The target is a bacterial acyl carrier protein.

Target sequence: MTNLTRDDVLQTVRRLIVEVVGDDLDMTGPIELATSFGRDLELESIEFVALAEKLQQHYGDAVDFTAWLADKDLDEIIALTVGDLVEYIAACRS

Starting binder, a nanobody numbered sequentially along its chain: QVQLQESGGGLVAAGGSLRLSCAASGNTDGIILTGWYRQAPGKERELVASIFGEHLESYADSVKGRFTISRDNAKNTVYLAMASLKPEDTAVYYCAAKQLPGGRFSGRGGSAKDYWGQGTQVTVSS

Every structure and outcome here comes from computer prediction, and none from a laboratory measurement.

What happens when the binder's aspartate 114 is mutated to glutamate? Asp114, in the CDR3 loop, rests against the target's Leu74.

Result: The candidate scores level with the starting design, which remains the reference. Glu114 only grazes Leu74, so close contact here seems dispensable.

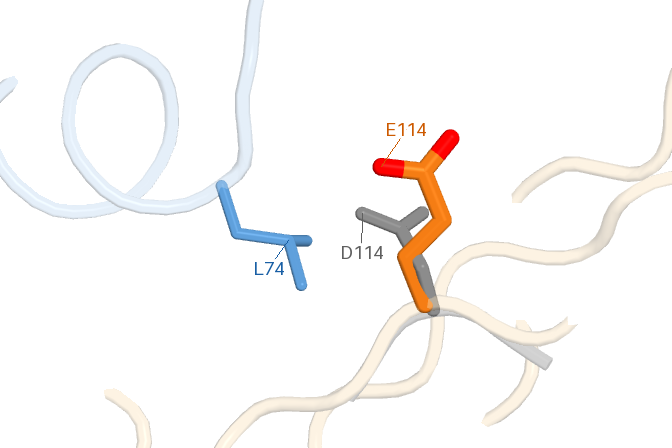
Aspartate 114 to glutamate beside target Leu74, with the old side chain gray, the new one orange and target residues blue. Here and below, any dashes link polar atoms that lie close in one sampled model; the description keeps to bonds found in a majority of the models.

How does the binder fare with leucine 56 to arginine and glycine 103 to threonine? Leu56, in CDR2, lies against the target's Ala52, Glu53 and Gln56 and makes a backbone hydrogen bond to Thr66. Gly103, in CDR3, bonds backbone to backbone with target Ser45.

Result: The pair is predicted to destabilize the complex. Both hydrogen bonds survive, but Arg56 gives up Ala52 and Glu53, and the binder's Phe52 leaves target Phe48. Looser packing may be the cause, though either mutation could be responsible.

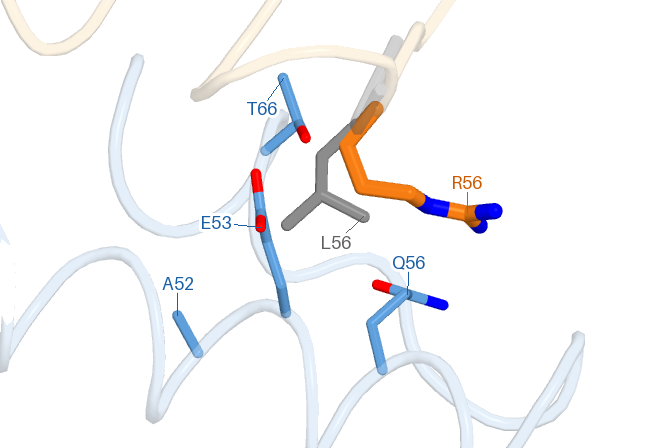
Leucine 56 to arginine, with target Ala52, Glu53, Gln56 and Thr66.

What does arginine 108 to lysine do? This CDR3 arginine forms a salt bridge with the target's Glu42.

Result: Predicted binding is essentially unchanged, and the reference stands. Lys108 keeps the positive charge but finds no lasting partner, which suggests that the bridge contributes little.

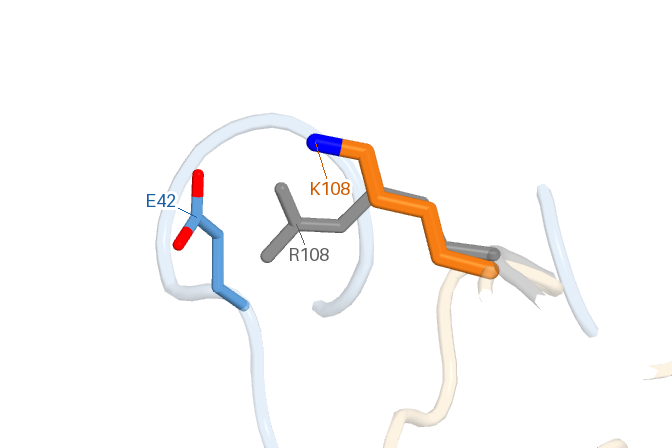
Arginine 108 to lysine, with target Glu42.

What follows from mutating glutamate 57 to aspartate? Glu57, in CDR2, just brushes the target's Asp64 and Thr66.

Result: The model finds no real difference, so the reference is kept. The shorter Asp57 skims only Thr66, and binder Ser106 slips off target Gly38. Both contacts that disappear are probably peripheral.

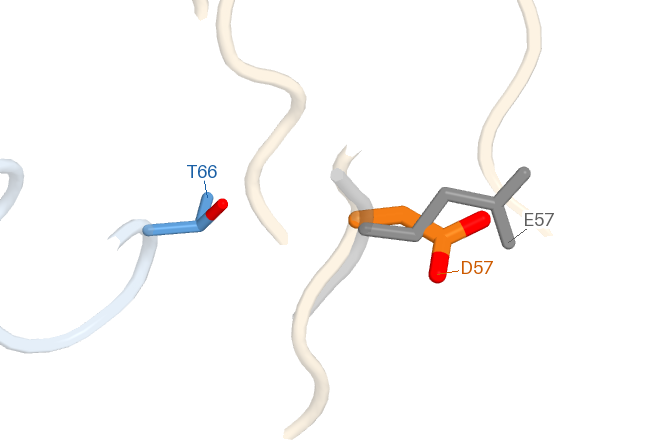
Glutamate 57 to aspartate, with target Thr66.

What is the effect of phenylalanine 52 to valine together with alanine 112 to methionine? Phe52, in CDR2, covers the target's Phe48, Val49, Ala52, Thr66 and Leu69. Ala112, in CDR3, meets target Leu74 and Ile78.

Result: This candidate is a poorer predicted binder than the reference. Val52 reaches only Val49 and Thr66, while Met112 adds Ile77 and binder Ile32 picks up target Ser45. Valine may be too short for this largely nonpolar patch, or methionine too bulky for its site.

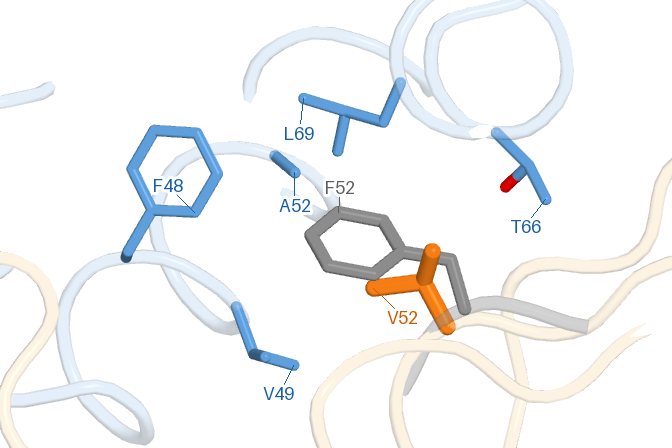
Phenylalanine 52 to valine, with target Phe48, Val49, Ala52, Thr66 and Leu69.

How do isoleucine 51 to leucine and serine 58 to glycine, both in CDR2, affect the complex? Ile51 hardly reaches the target's Thr66. Ser58 hydrogen-bonds to target Asp64 and sits against Thr66 and Ala67.

Result: By the model, the candidate is far less likely to bind. No reliable bound arrangement emerges, so there are no new contacts to inspect. Glycine lacks serine's hydroxyl, a plausible loss, but the mutation at 51 could also matter.

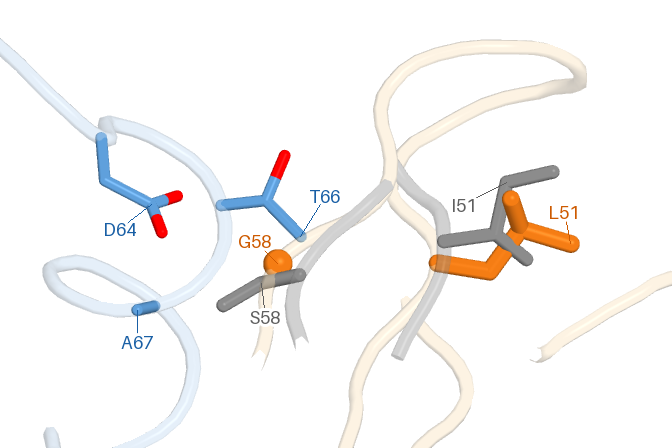
Serine 58 to glycine and isoleucine 51 to leucine, with target Asp64, Thr66 and Ala67.

What about leucine 33 to serine with arginine 104 to asparagine? Leu33, in CDR1, leans on the target's Leu69 and Ala70. Arg104, in CDR3, is only faintly in contact with target Leu43, Glu44 and Ser45.

Result: The combination is computed to be strongly unfavorable, and the binder cannot be placed with confidence. A small polar serine would cover a hydrophobic spot poorly, although its effect is not separated from the asparagine's.

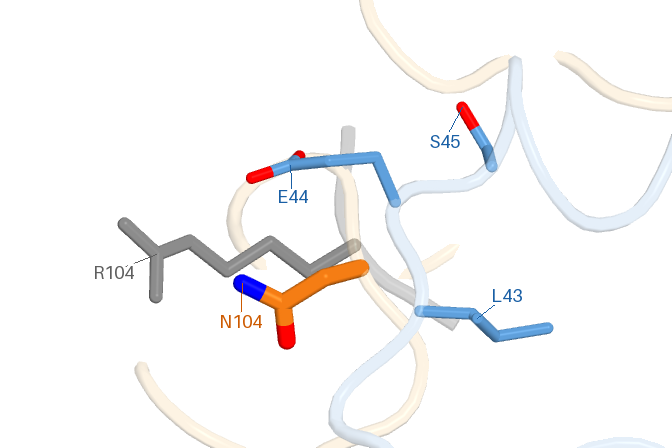
Arginine 104 to asparagine, with target Leu43, Glu44 and Ser45.

How does serine 58 to arginine fare alone? The serine bonds to the target's Asp64, close against Thr66 and Ala67.

Result: It scores far below the reference, with no trustworthy model of the complex. Arginine could in principle pair with Asp64, but it may be too long for the space.

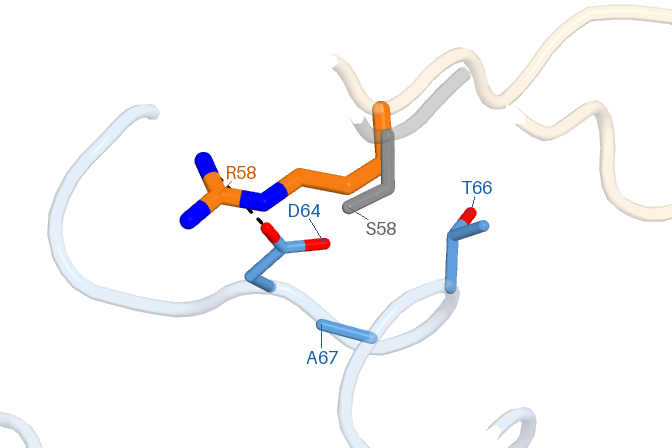
Serine 58 to arginine, with target Asp64, Thr66 and Ala67.

What happens with leucine 56 to isoleucine? The leucine contacts Ala52, Glu53 and Gln56 on a target helix and has a backbone bond to Thr66.

Result: The mutation is predicted to destabilize the complex and is dropped. Ile56 keeps everything except Ala52, which arginine also lost. Isoleucine matches leucine in size but branches nearer the backbone, so shape appears to count here.

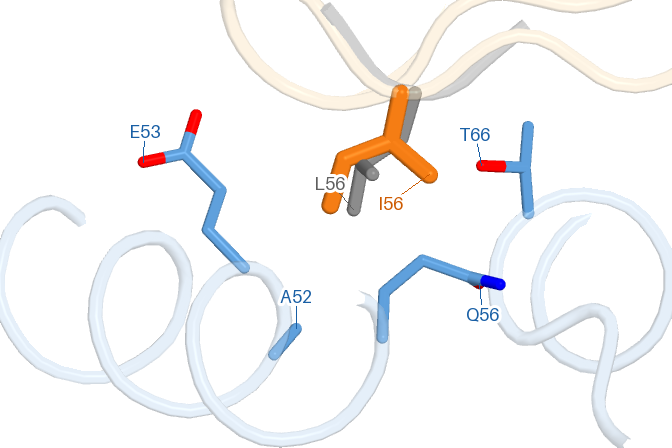
Leucine 56 to isoleucine, with target Ala52, Glu53, Gln56 and Thr66.

What does phenylalanine 105 to leucine do? This CDR3 ring nestles among the target's Phe37, Gly38, Leu43, Phe48, Ile77 and Leu80, and the residue's backbone bonds to that of Leu43.

Result: The candidate is a better predicted binder and becomes the reference. Leu105 retains the backbone bond and packs against just Phe37, Gly38 and Phe48. The reduced contacts do not explain the gain; perhaps a smaller, flexible hydrophobic side chain fits with less strain.

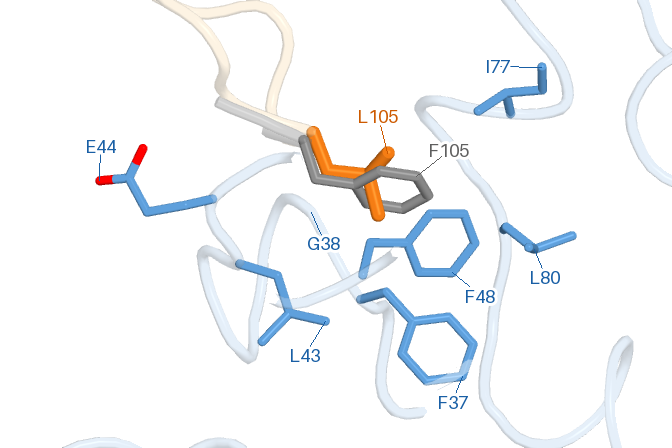
Phenylalanine 105 to leucine, with target Phe37, Gly38, Leu43, Glu44, Phe48, Ile77 and Leu80.

With Leu105 carried forward, what comes of leucine 100 to tyrosine? Leu100, in CDR3, touches the target's Ile78.

Result: The mutation is computed to be highly unfavorable. Yet Tyr100 lies against Leu74, Ile77 and Ile78 and hydrogen-bonds to the Leu74 backbone. These added contacts leave the drop unexplained, though the large ring might disturb the loop.

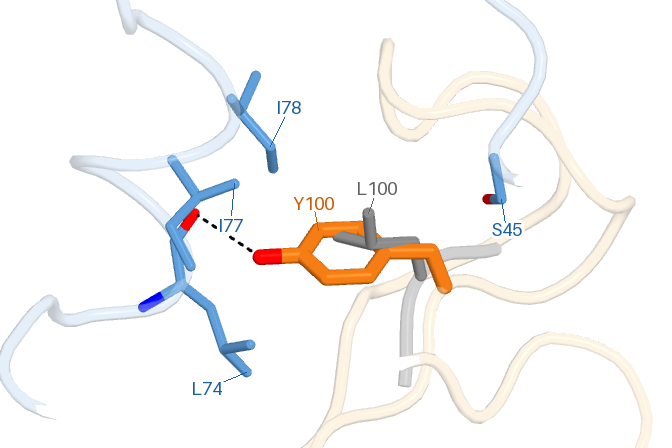
Leucine 100 to tyrosine, with target Ser45, Leu74, Ile77 and Ile78.

How does the complex respond to arginine 104 to serine plus lysine 113 to tyrosine? In CDR3, Arg104 skims the target's Leu43, Glu44 and Ser45, and Lys113 skims Leu74.

Result: The candidate scores about the same as the reference and is not adopted. The new residues make the same faint contacts, while binder Leu105 and Ser106 lose target Gly38. Neither positive charge seems essential.

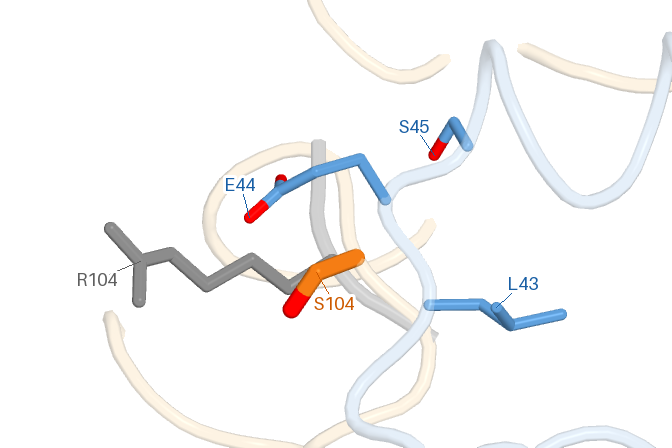
Arginine 104 to serine, with target Leu43, Glu44 and Ser45.

What is the outcome of leucine 100 to threonine with arginine 108 to glutamate? Leu100 rests on the target's Ile78, and Arg108 pairs with target Glu42.

Result: The model rates this candidate less likely to bind. Thr100 trades Ile78 for a hydrogen bond to target Ser45, and Glu108 has no stable contact. Since lysine lost the salt bridge without penalty, likelier causes are the missing leucine or a negative charge facing an acidic target.

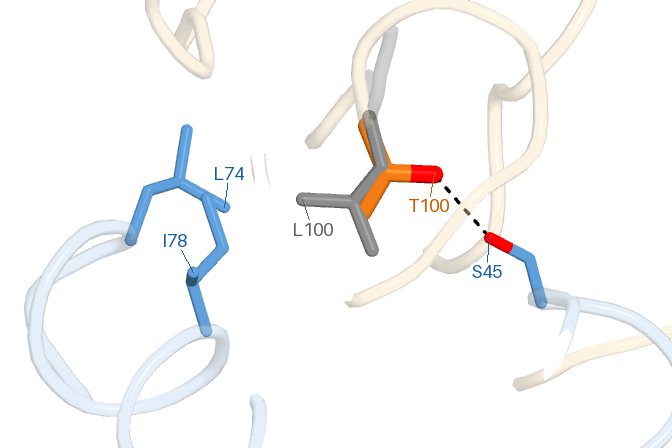
Leucine 100 to threonine, with target Ser45, Leu74 and Ile78.

What happens when serine 58 is mutated to histidine? Ser58 still bonds to the target's Asp64 and lies against Thr66 and Ala67.

Result: This is a much poorer predicted binder. His58 preserves those contacts, but binder Leu33 loses target Leu69 and binder Lys98 loses target Ile77. The ring may shift the whole binder. Taken with the glycine and arginine candidates, this suggests a need for both small size and hydrogen bonding.

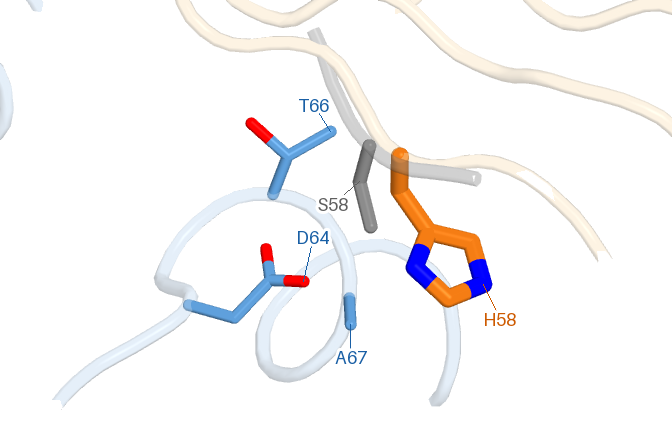
Serine 58 to histidine, with target Asp64, Thr66 and Ala67.

How does aspartate 114 to glycine fare? The aspartate sits against the target's Leu74.

Result: It scores below the reference. Gly114 scarcely meets Leu74, but that was also true of the tolerated glutamate. Here, binder Lys98 stops packing against target Ala70 and Ile77 and gains a hydrogen bond to the Ala70 backbone. An acidic side chain at 114 may help hold CDR3 in shape.

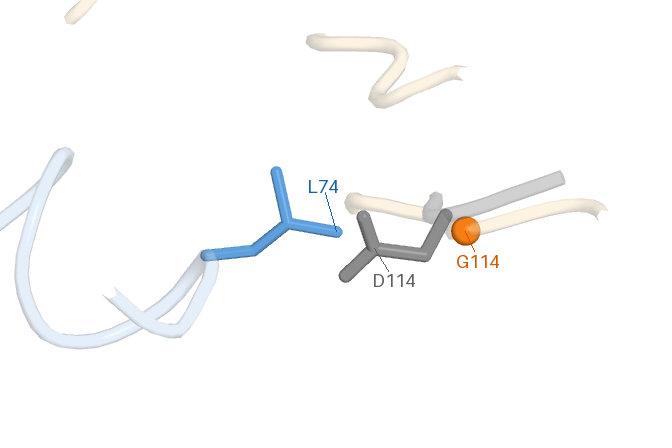
Aspartate 114 to glycine, with target Leu74.

What do phenylalanine 52 to leucine and arginine 108 to lysine do together? Phe52 spans the target's Phe48, Val49, Ala52, Thr66 and Leu69, and Arg108 bridges to target Glu42.

Result: The pair is predicted to stabilize the complex, and both mutations join the reference. Leu52 holds Val49, Thr66 and Leu69, the last of which valine missed, while Lys108 has no persistent contact. Binder Ile32 gains target Val49, and binder Ser58 loses Ala67. Lysine alone was neutral in the starting design, which hints at a better fit for Leu52, but that mutation is never tested by itself.

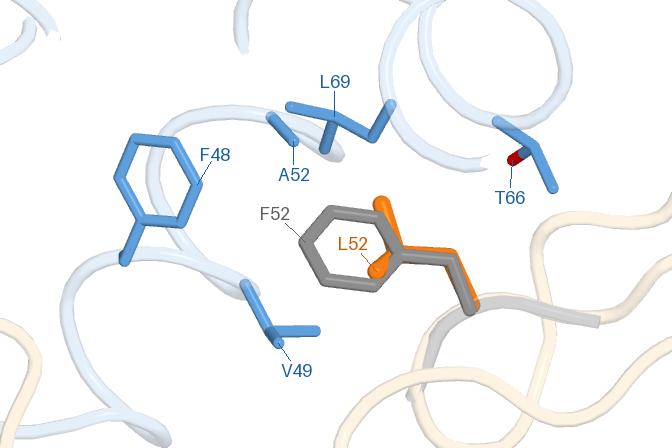
Phenylalanine 52 to leucine, with target Phe48, Val49, Ala52, Thr66 and Leu69.

This candidate, carrying Leu52, Leu105 and Lys108, is the best overall. It scores far above the starting design, and its interface is modelled with confidence.

Final sequence: QVQLQESGGGLVAAGGSLRLSCAASGNTDGIILTGWYRQAPGKERELVASILGEHLESYADSVKGRFTISRDNAKNTVYLAMASLKPEDTAVYYCAAKQLPGGRLSGKGGSAKDYWGQGTQVTVSS

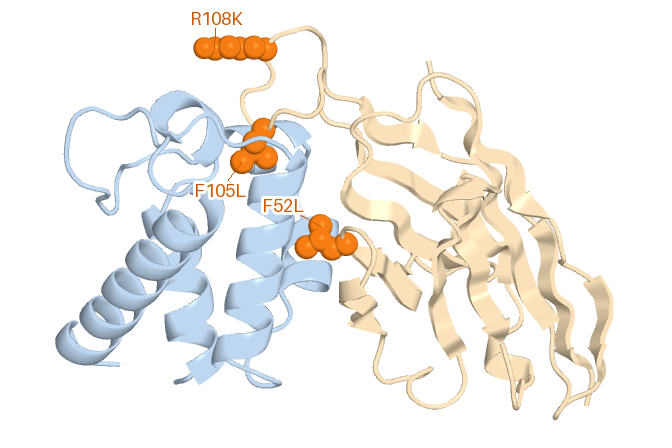
The whole final complex, with the target pale blue, the binder pale orange and the side chains that differ from the start as orange spheres.

For this target, the predictions favor medium-sized hydrophobic side chains at the center of the interface. Leucine suits binder position 105, against the target's Phe37, Gly38 and Phe48, and apparently position 52, against Val49, Thr66 and Leu69. They also favor keeping the binder's Leu56 and Leu100, and probably Leu33 on target Leu69 and Ala70.

Among polar contacts, the preferred designs keep a small serine at 58 bonded to target Asp64, and backbone bonds from binder positions 56, 103 and 105 to target Thr66, Ser45 and Leu43. Binder Lys98 lies against target Ala70 and Leu74 and bonds to the Lys72 backbone, seemingly supported by an acidic residue at 114. Binder positions 57, 104 and 113 tolerate some change, and 108 needs no salt bridge, though a negative charge there is suspect.

The predictions argue against bulk at 58, tyrosine at 100, isoleucine at 56 and glycine at 114. On this surface they appear to reward a comfortable fit more than extra contacts.